# Substitutions in a minibinder against a Nocardioides barstar-domain protein

The target was a barstar (barnase inhibitor) domain-containing protein from Nocardioides.

Target sequence: MKTVRLDTADTDAREEVLARLGVALGFPAHYGRNLDALADCLAELAEPTGLEWSGWQTLQADDPTGFGRIMLVLDDRTDAEPAFAVWLLEPTD

Starting binder sequence: VSDDDLTEDEAVRRFFDSNPDFRRELREYIERIAEAGSEEERFEAGRALMRFLVEAFEEHLRRLED

Predicted complex (target, then binder):
Amino acid sequence: MKTVRLDTADTDAREEVLARLGVALGFPAHYGRNLDALADCLAELAEPTGLEWSGWQTLQADDPTGFGRIMLVLDDRTDAEPAFAVWLLEPTD
Amino acid sequence: VSDDDLTEDEAVRRFFDSNPDFRRELREYIERIAEAGSEEERFEAGRALMRFLVEAFEEHLRRLED
């Protein structure tokens, strides 16, 4: 399983989190910073992938609706193949 | 834009911050990820935490409609 790391401790902006998700997961340059684009690009993952997400608490605290909607998209992808996992880790401040 | 947007964000934040049962369960899920002894256990711990958070978020949105 390929493991990628995402750190968002220094941002509370959902667009920046979406941008960093695209970088961490290797999405193409035409990836928009929105939930539909995230879902589409997640569906194109070609190998088992794990996402280690540290610092997620900043977005959750400042934009809980945005955090929740991103989590819904990620969770929906975890039901599909190739396998996809998200690990919400301790804050790294 | 309306006060409804601000109220929704505040309500979700208050649910997470002031619910001691939720915060205790959240801590237990995070600890299971850290304590996983195999990659299979770590995978399952991650899925469990994801589902816990998603379910809590969806339930809170449903309460706002009432």

Every structure and binding effect here is a computed prediction, presumably a reasonable guess, and none was measured.

## Design 1: Arg42 to Trp

Changing binder Arg42 to Trp weakened predicted binding relative to the starting design. In helix 3, the arginine had formed a salt bridge with target Glu52 and met target Trp87 through packing and a backbone hydrogen bond. The variant could not be placed reliably, perhaps because tryptophan cannot supply the charge pairing.

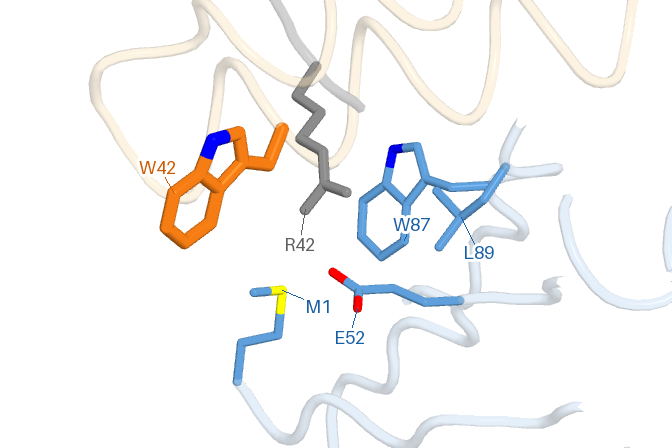
Binder Arg42 to Trp, with the old side chain gray, the new one orange, and target Met1, Glu52, Trp87 and Leu89 blue. Each close-up shows one of several predicted models, with close polar atoms joined by dashes; only those that persist from model to model count as bonds in the text.

## Design 2: Phe43 to Lys

Binder Phe43 to Lys left computed binding about level, so the starting design remained the current lead. This helix 3 position traded packing against target Met1 and Ala85 for target Trp87. Binder Arg42 and Arg47 lost interactions, possibly offset by gains at binder Arg13, Met50 and Leu53.

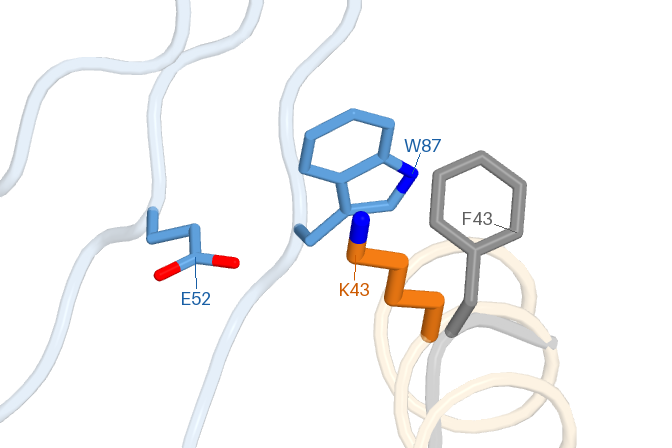
Binder Phe43 to Lys near target Glu52 and Trp87, with the old binder laid onto the new pose.

## Design 3: Phe57 to Tyr

The calculation was indifferent to Phe57 to Tyr in binder helix 3, and it was not kept. Phenylalanine had rested against target Thr65, Gly68 and Leu72. Tyrosine hydrogen-bonded to target Gln60 and lay against Phe67 and Gly68, apparently an even exchange.

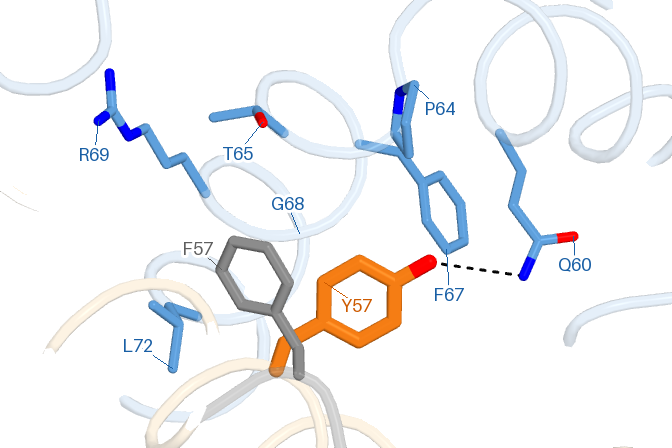
Binder Phe57 to Tyr among target Gln60, Thr65, Phe67, Gly68 and Leu72.

## Design 4: Ile30 to Leu

With Ile30 changed to Leu, the binder was predicted to bind more tightly and became the current lead. From helix 2, isoleucine had reached only target Glu90, whereas leucine also reached target Trp56 and Leu88. Moving the branch farther from the backbone probably suited this hydrophobic patch.

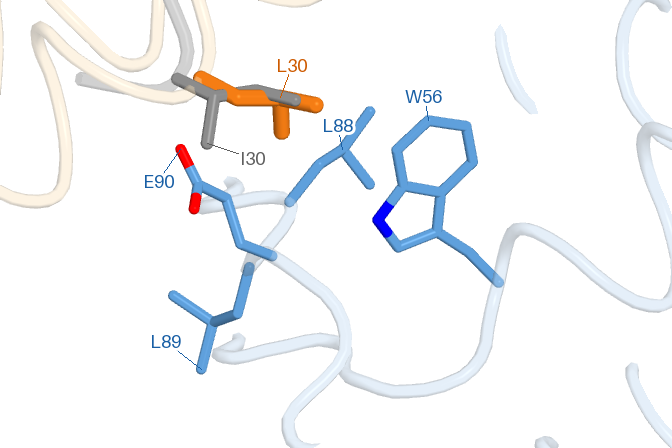
Binder Ile30 to Leu beside target Trp56, Leu88 and Glu90.

## Design 5: Asp9 to Asn, Leu30 to Lys, Arg42 to Trp, Leu49 to Ile

Together, binder Asp9 to Asn, Leu30 to Lys, Arg42 to Trp and Leu49 to Ile lowered computed binding. Asn9 removed a like charge near target Asp63, but Lys30 gave up target Trp56 and Leu88, Trp42 lacked the bridge to target Glu52, and Ile49 lost hold of target Leu88. The losses presumably outweighed any relief, though no single substitution could be blamed.

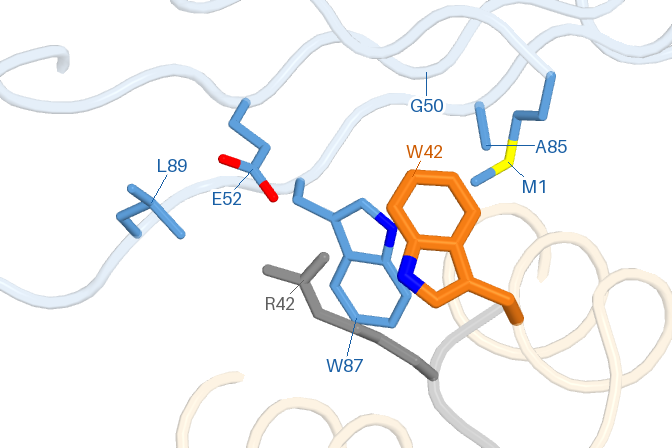
Binder Arg42 to Trp near target Met1, Gly50, Glu52 and Trp87.

## Design 6: Asp9 to Phe, Ile33 to Thr

Binder Asp9 to Phe with Ile33 to Thr was disfavored by the calculation, and no dependable complex emerged. Asp9, in helix 1, had hydrogen-bonded to target Thr65, while Ile33, in helix 2, had leaned on target Trp87. A phenyl ring cannot make that bond and threonine is less hydrophobic, so either could have contributed.

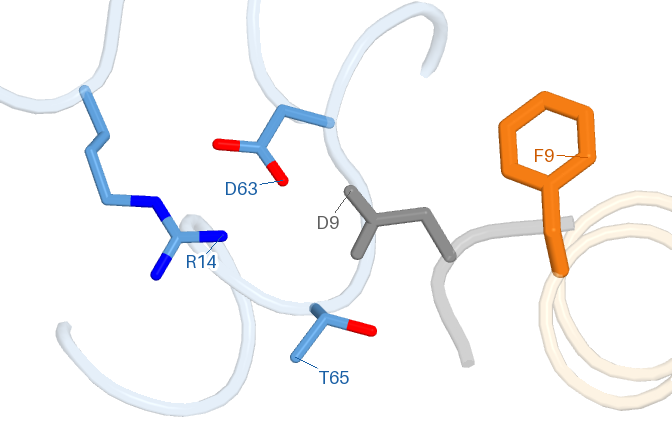
Binder Asp9 to Phe near target Asp63 and Thr65, with the variant laid onto the earlier pose.

## Design 7: Arg13 to Met, Arg27 to Leu

Combining binder Arg13 to Met and Arg27 to Leu made predicted binding far weaker and left the pose uncertain. Arg13, in helix 1, had hydrogen-bonded to the target backbone at Ala61 and Asp62, while Arg27, in helix 2, had no lasting contact. Losing those bonds seemed the likelier cause, but was not tested alone.

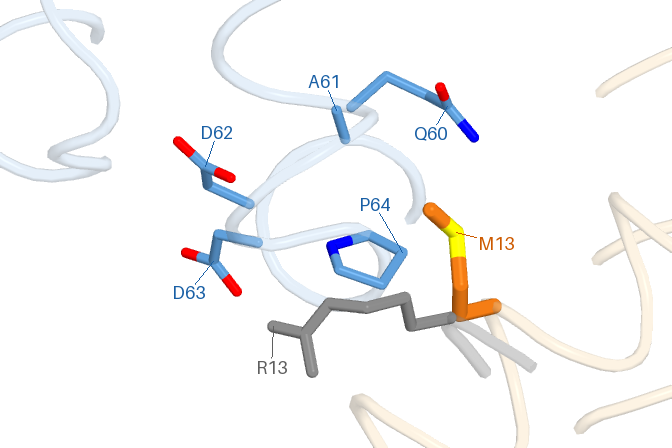
Binder Arg13 to Met beside target Gln60 through Pro64.

## Design 8: Arg13 to Glu, Leu53 to Arg

Binder Arg13 to Glu plus Leu53 to Arg sent computed binding sharply down, with no trustworthy placement. Glutamate cannot donate arginine's hydrogen bonds to the target backbone. Arginine at 53 also put a charge where leucine had met the nonpolar target Phe67 and Met71. Either mismatch could have mattered.

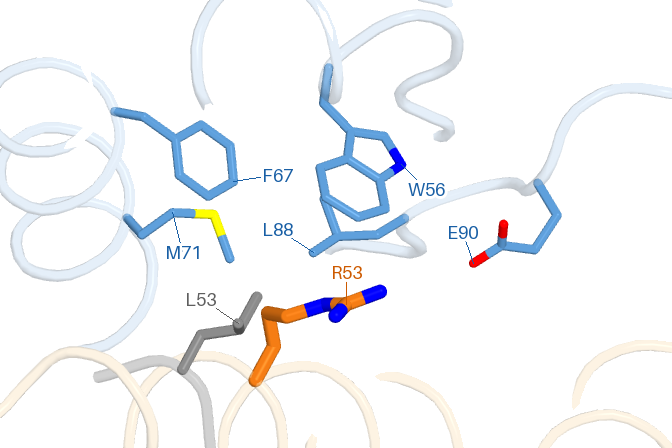
Binder Leu53 to Arg near target Trp56, Phe67, Met71 and Leu88.

## Design 9: Val54 to Trp

With Val54 changed to Trp in helix 3, the binder was predicted to bind far more weakly. Valine had fitted against target Met71, Leu72 and Asp75. The variant found no convincing arrangement, suggesting too little room for an indole ring against this target helix.

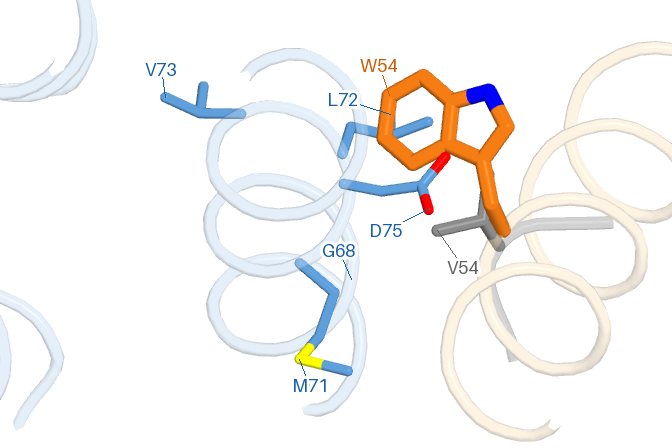
Binder Val54 to Trp near target Met71, Leu72 and Asp75, with the variant laid onto the earlier pose.

## Design 10: Phe16 to Met

Phe16 to Met, in binder helix 1, was strongly disfavored by the calculation. The ring had lain against target Pro64, and the variant's contacts could not be established. Aromatic faces pack well on proline, which a flexible methionine may imitate poorly.

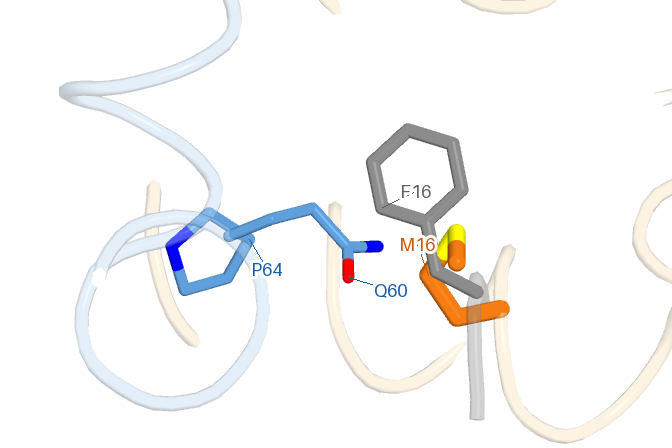
Binder Phe16 to Met beside target Gln60 and Pro64.

## Design 11: Met50 to Val

Binder Met50 to Val strengthened predicted binding and joined Leu30 in the current lead. In helix 3, valine retained target Met71, Asp75 and Val86 but no longer reached target Leu74, and binder Leu53 lost target Met71. These contacts did not explain the gain, although a compact side chain may cost less to immobilize.

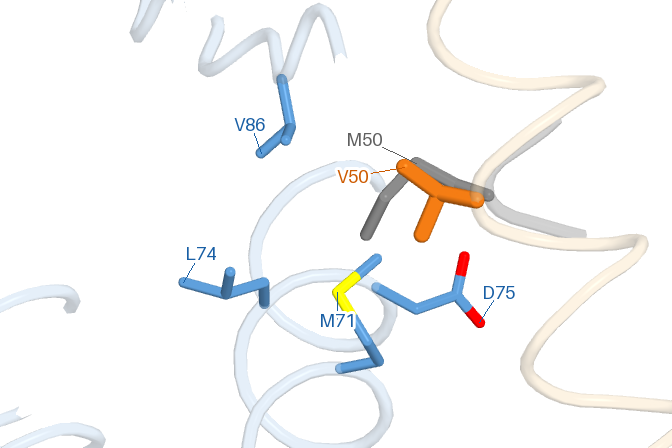
Binder Met50 to Val among target Met71, Leu74, Asp75 and Val86.

## Design 12: Leu30 to Tyr, Arg51 to Asn

After binder Leu30 to Tyr and Arg51 to Asn, computed binding fell steeply and the complex was poorly defined. Leu30 had nestled against target Trp56 and Glu90, whereas Arg51, in helix 3, had only grazed target Asp75. Tyrosine may have been too bulky, or the positive charge near an acidic surface may have been missed.

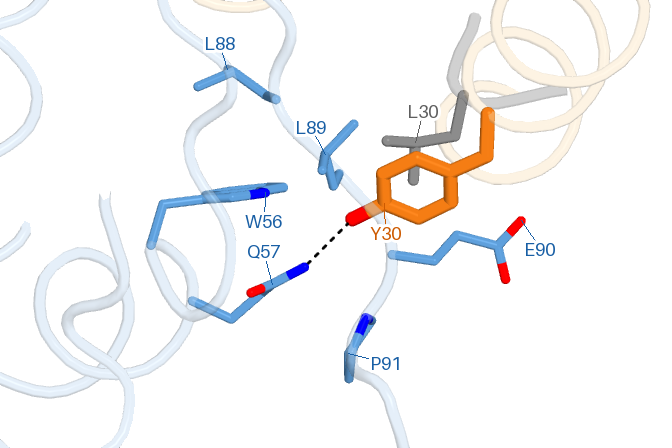
Binder Leu30 to Tyr near target Trp56, Leu88 and Glu90.

## Design 13: Phe16 to Ser

Binder Phe16 to Ser gave much weaker predicted binding and no reliable pose. In the current lead, the ring had rested on target Gln60. Since both a small polar residue and hydrophobic methionine fared badly, the ring's size and shape probably mattered.

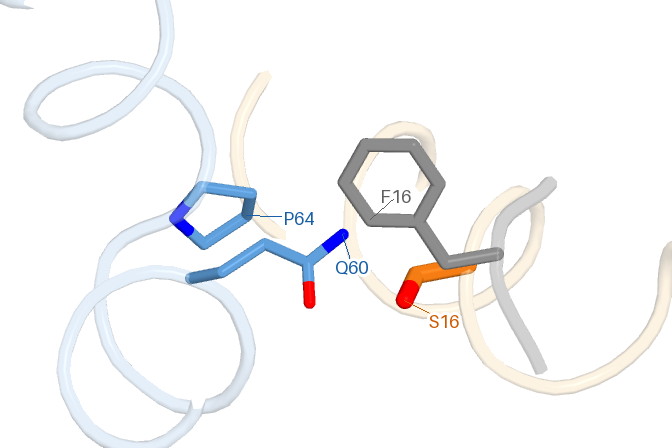
Binder Phe16 to Ser near target Gln60 and Pro64, with the variant laid onto the earlier pose.

## Design 14: Val12 to Ala

Shortening binder Val12 to Ala left predicted binding essentially unchanged, and the current lead stayed. Both side chains touched target Pro64 from helix 1, so a methyl group appeared sufficient.

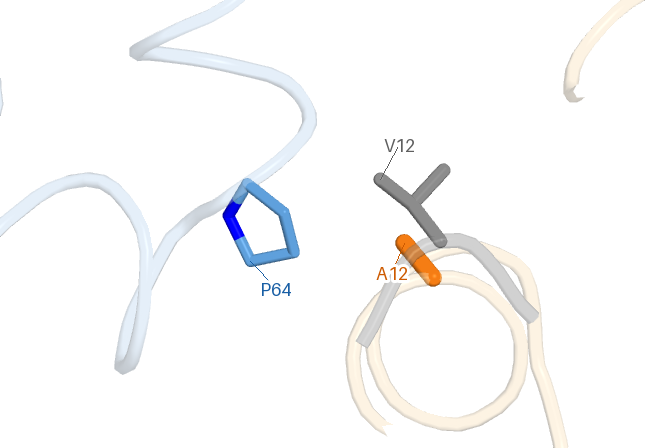
Binder Val12 to Ala beside target Pro64.

## Design 15: Phe43 to Ser

Binder Phe43 to Ser caused a large drop in computed binding, with no settled placement. Phenylalanine had covered target Met1 and Ala85. Because lysine had been tolerated, the position seemed to need a side chain long enough to pack, whether aromatic or not.

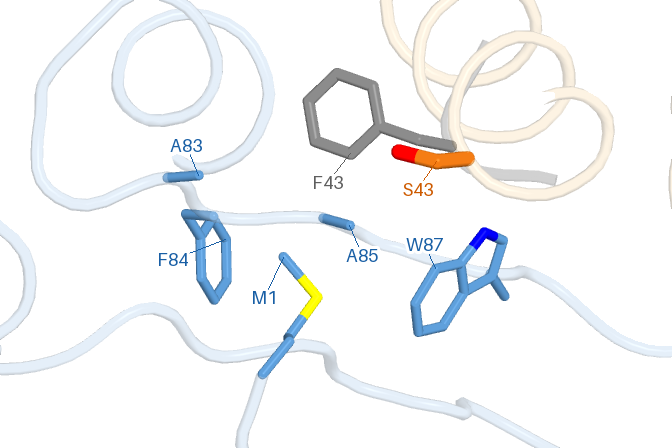
Binder Phe43 to Ser near target Met1, Ala85 and Trp87, with the variant laid onto the earlier pose.

## Design 16: Asp9 to Gln, Val12 to Ala, Ile33 to Val, His60 to Thr

Binder Asp9 to Gln, Val12 to Ala, Ile33 to Val and His60 to Thr were jointly favored by the calculation, and all were carried forward. Gln9 replaced a like-charge approach to target Asp63 with a hydrogen bond, kept the bond to target Thr65, and added local packing and a bond to that residue's backbone. Ala12 still met target Pro64, Val33 still met target Trp87, and position 60 stayed out of steady contact. Gln9 was the most plausible contributor, but was not isolated.

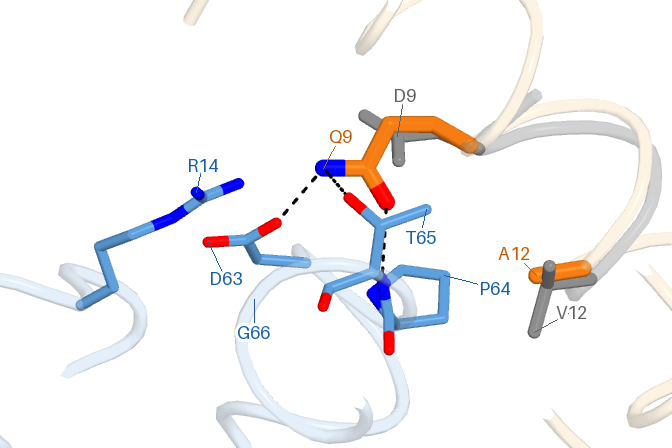
Binder Asp9 to Gln and Val12 to Ala near target Asp63, Pro64 and Thr65.

## Design 17: Val54 to Ala

Trimming binder Val54 to Ala raised computed binding, and this design became the current lead. Alanine kept target Met71, Leu72 and Asp75. Nearby, binder Arg51 gained packing against target Asp75, binder Leu53 regained target Met71, and binder Val50 exchanged target Met71 for Leu74. Given the tryptophan result, a small residue probably let the helices settle together.

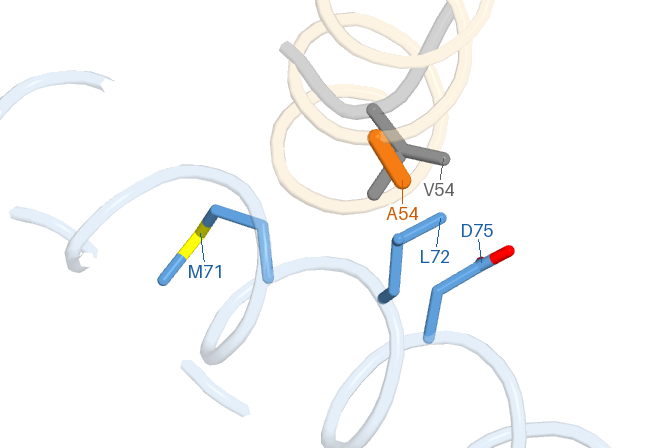
Binder Val54 to Ala against target Met71, Leu72 and Asp75.

## Design 18: Asp4 to Arg, Leu53 to Ile

The binder carrying Asp4 to Arg and Leu53 to Ile was predicted to bind more tightly, and both were kept. Position 4, in helix 1, had no persistent contact either way, and Ile53 met target Phe67 and Met71 as leucine had. Binder Asp17 gained a hydrogen bond to target Gln60, and packing against target Met71 shifted from binder Ala54 to Val50. The contacts did not reveal which substitution helped.

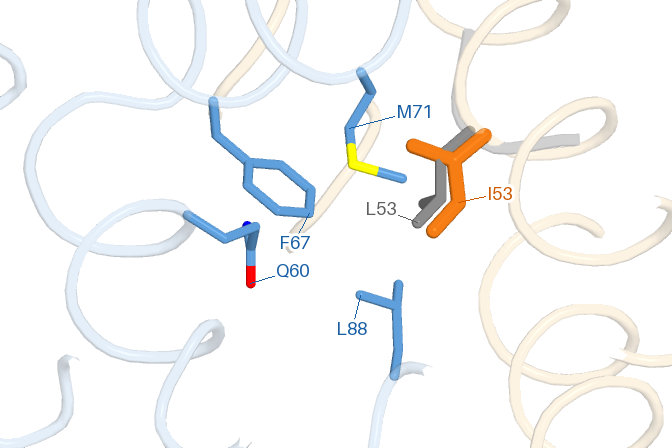
Binder Leu53 to Ile near target Gln60, Phe67, Met71 and Leu88.

## Design 19: Leu26 to Gln, Leu61 to Met

With binder Leu26 to Gln and Leu61 to Met, predicted binding was stronger, and both were retained. Leu26, in helix 2, had only brushed target Trp56. Glutamine packed against it and hydrogen-bonded to target Gln60, which lost its bond to binder Asp17. In helix 3, position 61 gave up a glancing contact with target Arg69. Glutamine's reach and polar tip offered a plausible explanation, though the substitutions were not separated.

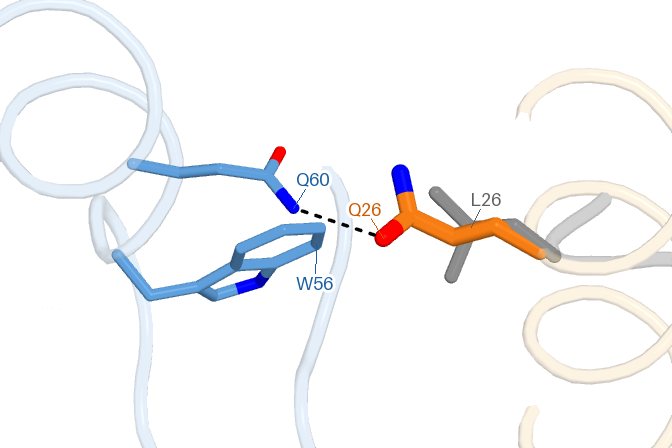
Binder Leu26 to Gln beside target Trp56 and Gln60.

## The resulting binder

Design 19 was the best overall, with a confidently modelled interface and far stronger predicted binding than the starting design.

Final binder sequence: VSDRDLTEQEAARRFFDSNPDFRREQREYLERVAEAGSEEERFEAGRALVRFIAEAFEETMRRLED

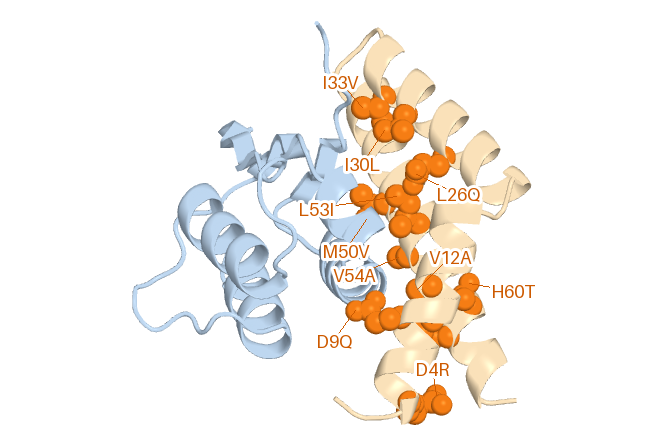
The whole final complex, with the target pale blue, the binder pale orange, and side chains that differ from the start as orange spheres.

## What the predictions favored against this target

Along binder helix 3, the predictions favored compact nonpolar side chains facing the target helix from Phe67 to Asp75: valine at 50, isoleucine or leucine at 53, and alanine at 54. Binder position 57 accepted phenylalanine or tyrosine, and 43 seemed to need a long side chain. Around this core, binder Arg42 paired with target Glu52, and binder Arg47 and Arg51 met the acidic patch at target Asp75 and Asp79.

In binder helix 1, the favored pattern around target Gln60 to Thr65 was phenylalanine at 16, a hydrogen-bonding arginine at 13 and a neutral glutamine at 9. In helix 2, it was leucine at 30 and glutamine at 26 against target Trp56. Support for binder positions 9, 13, 26, 51 and 53 came only from combined substitutions, and Arg47 was never varied.

The calculation disfavored a bulky residue at binder position 54, loss of the ring at 16, serine at 43 and tryptophan at 42. Less certainly, it argued against removing Arg13, placing charge at 30 or 53, or enlarging 30 to tyrosine.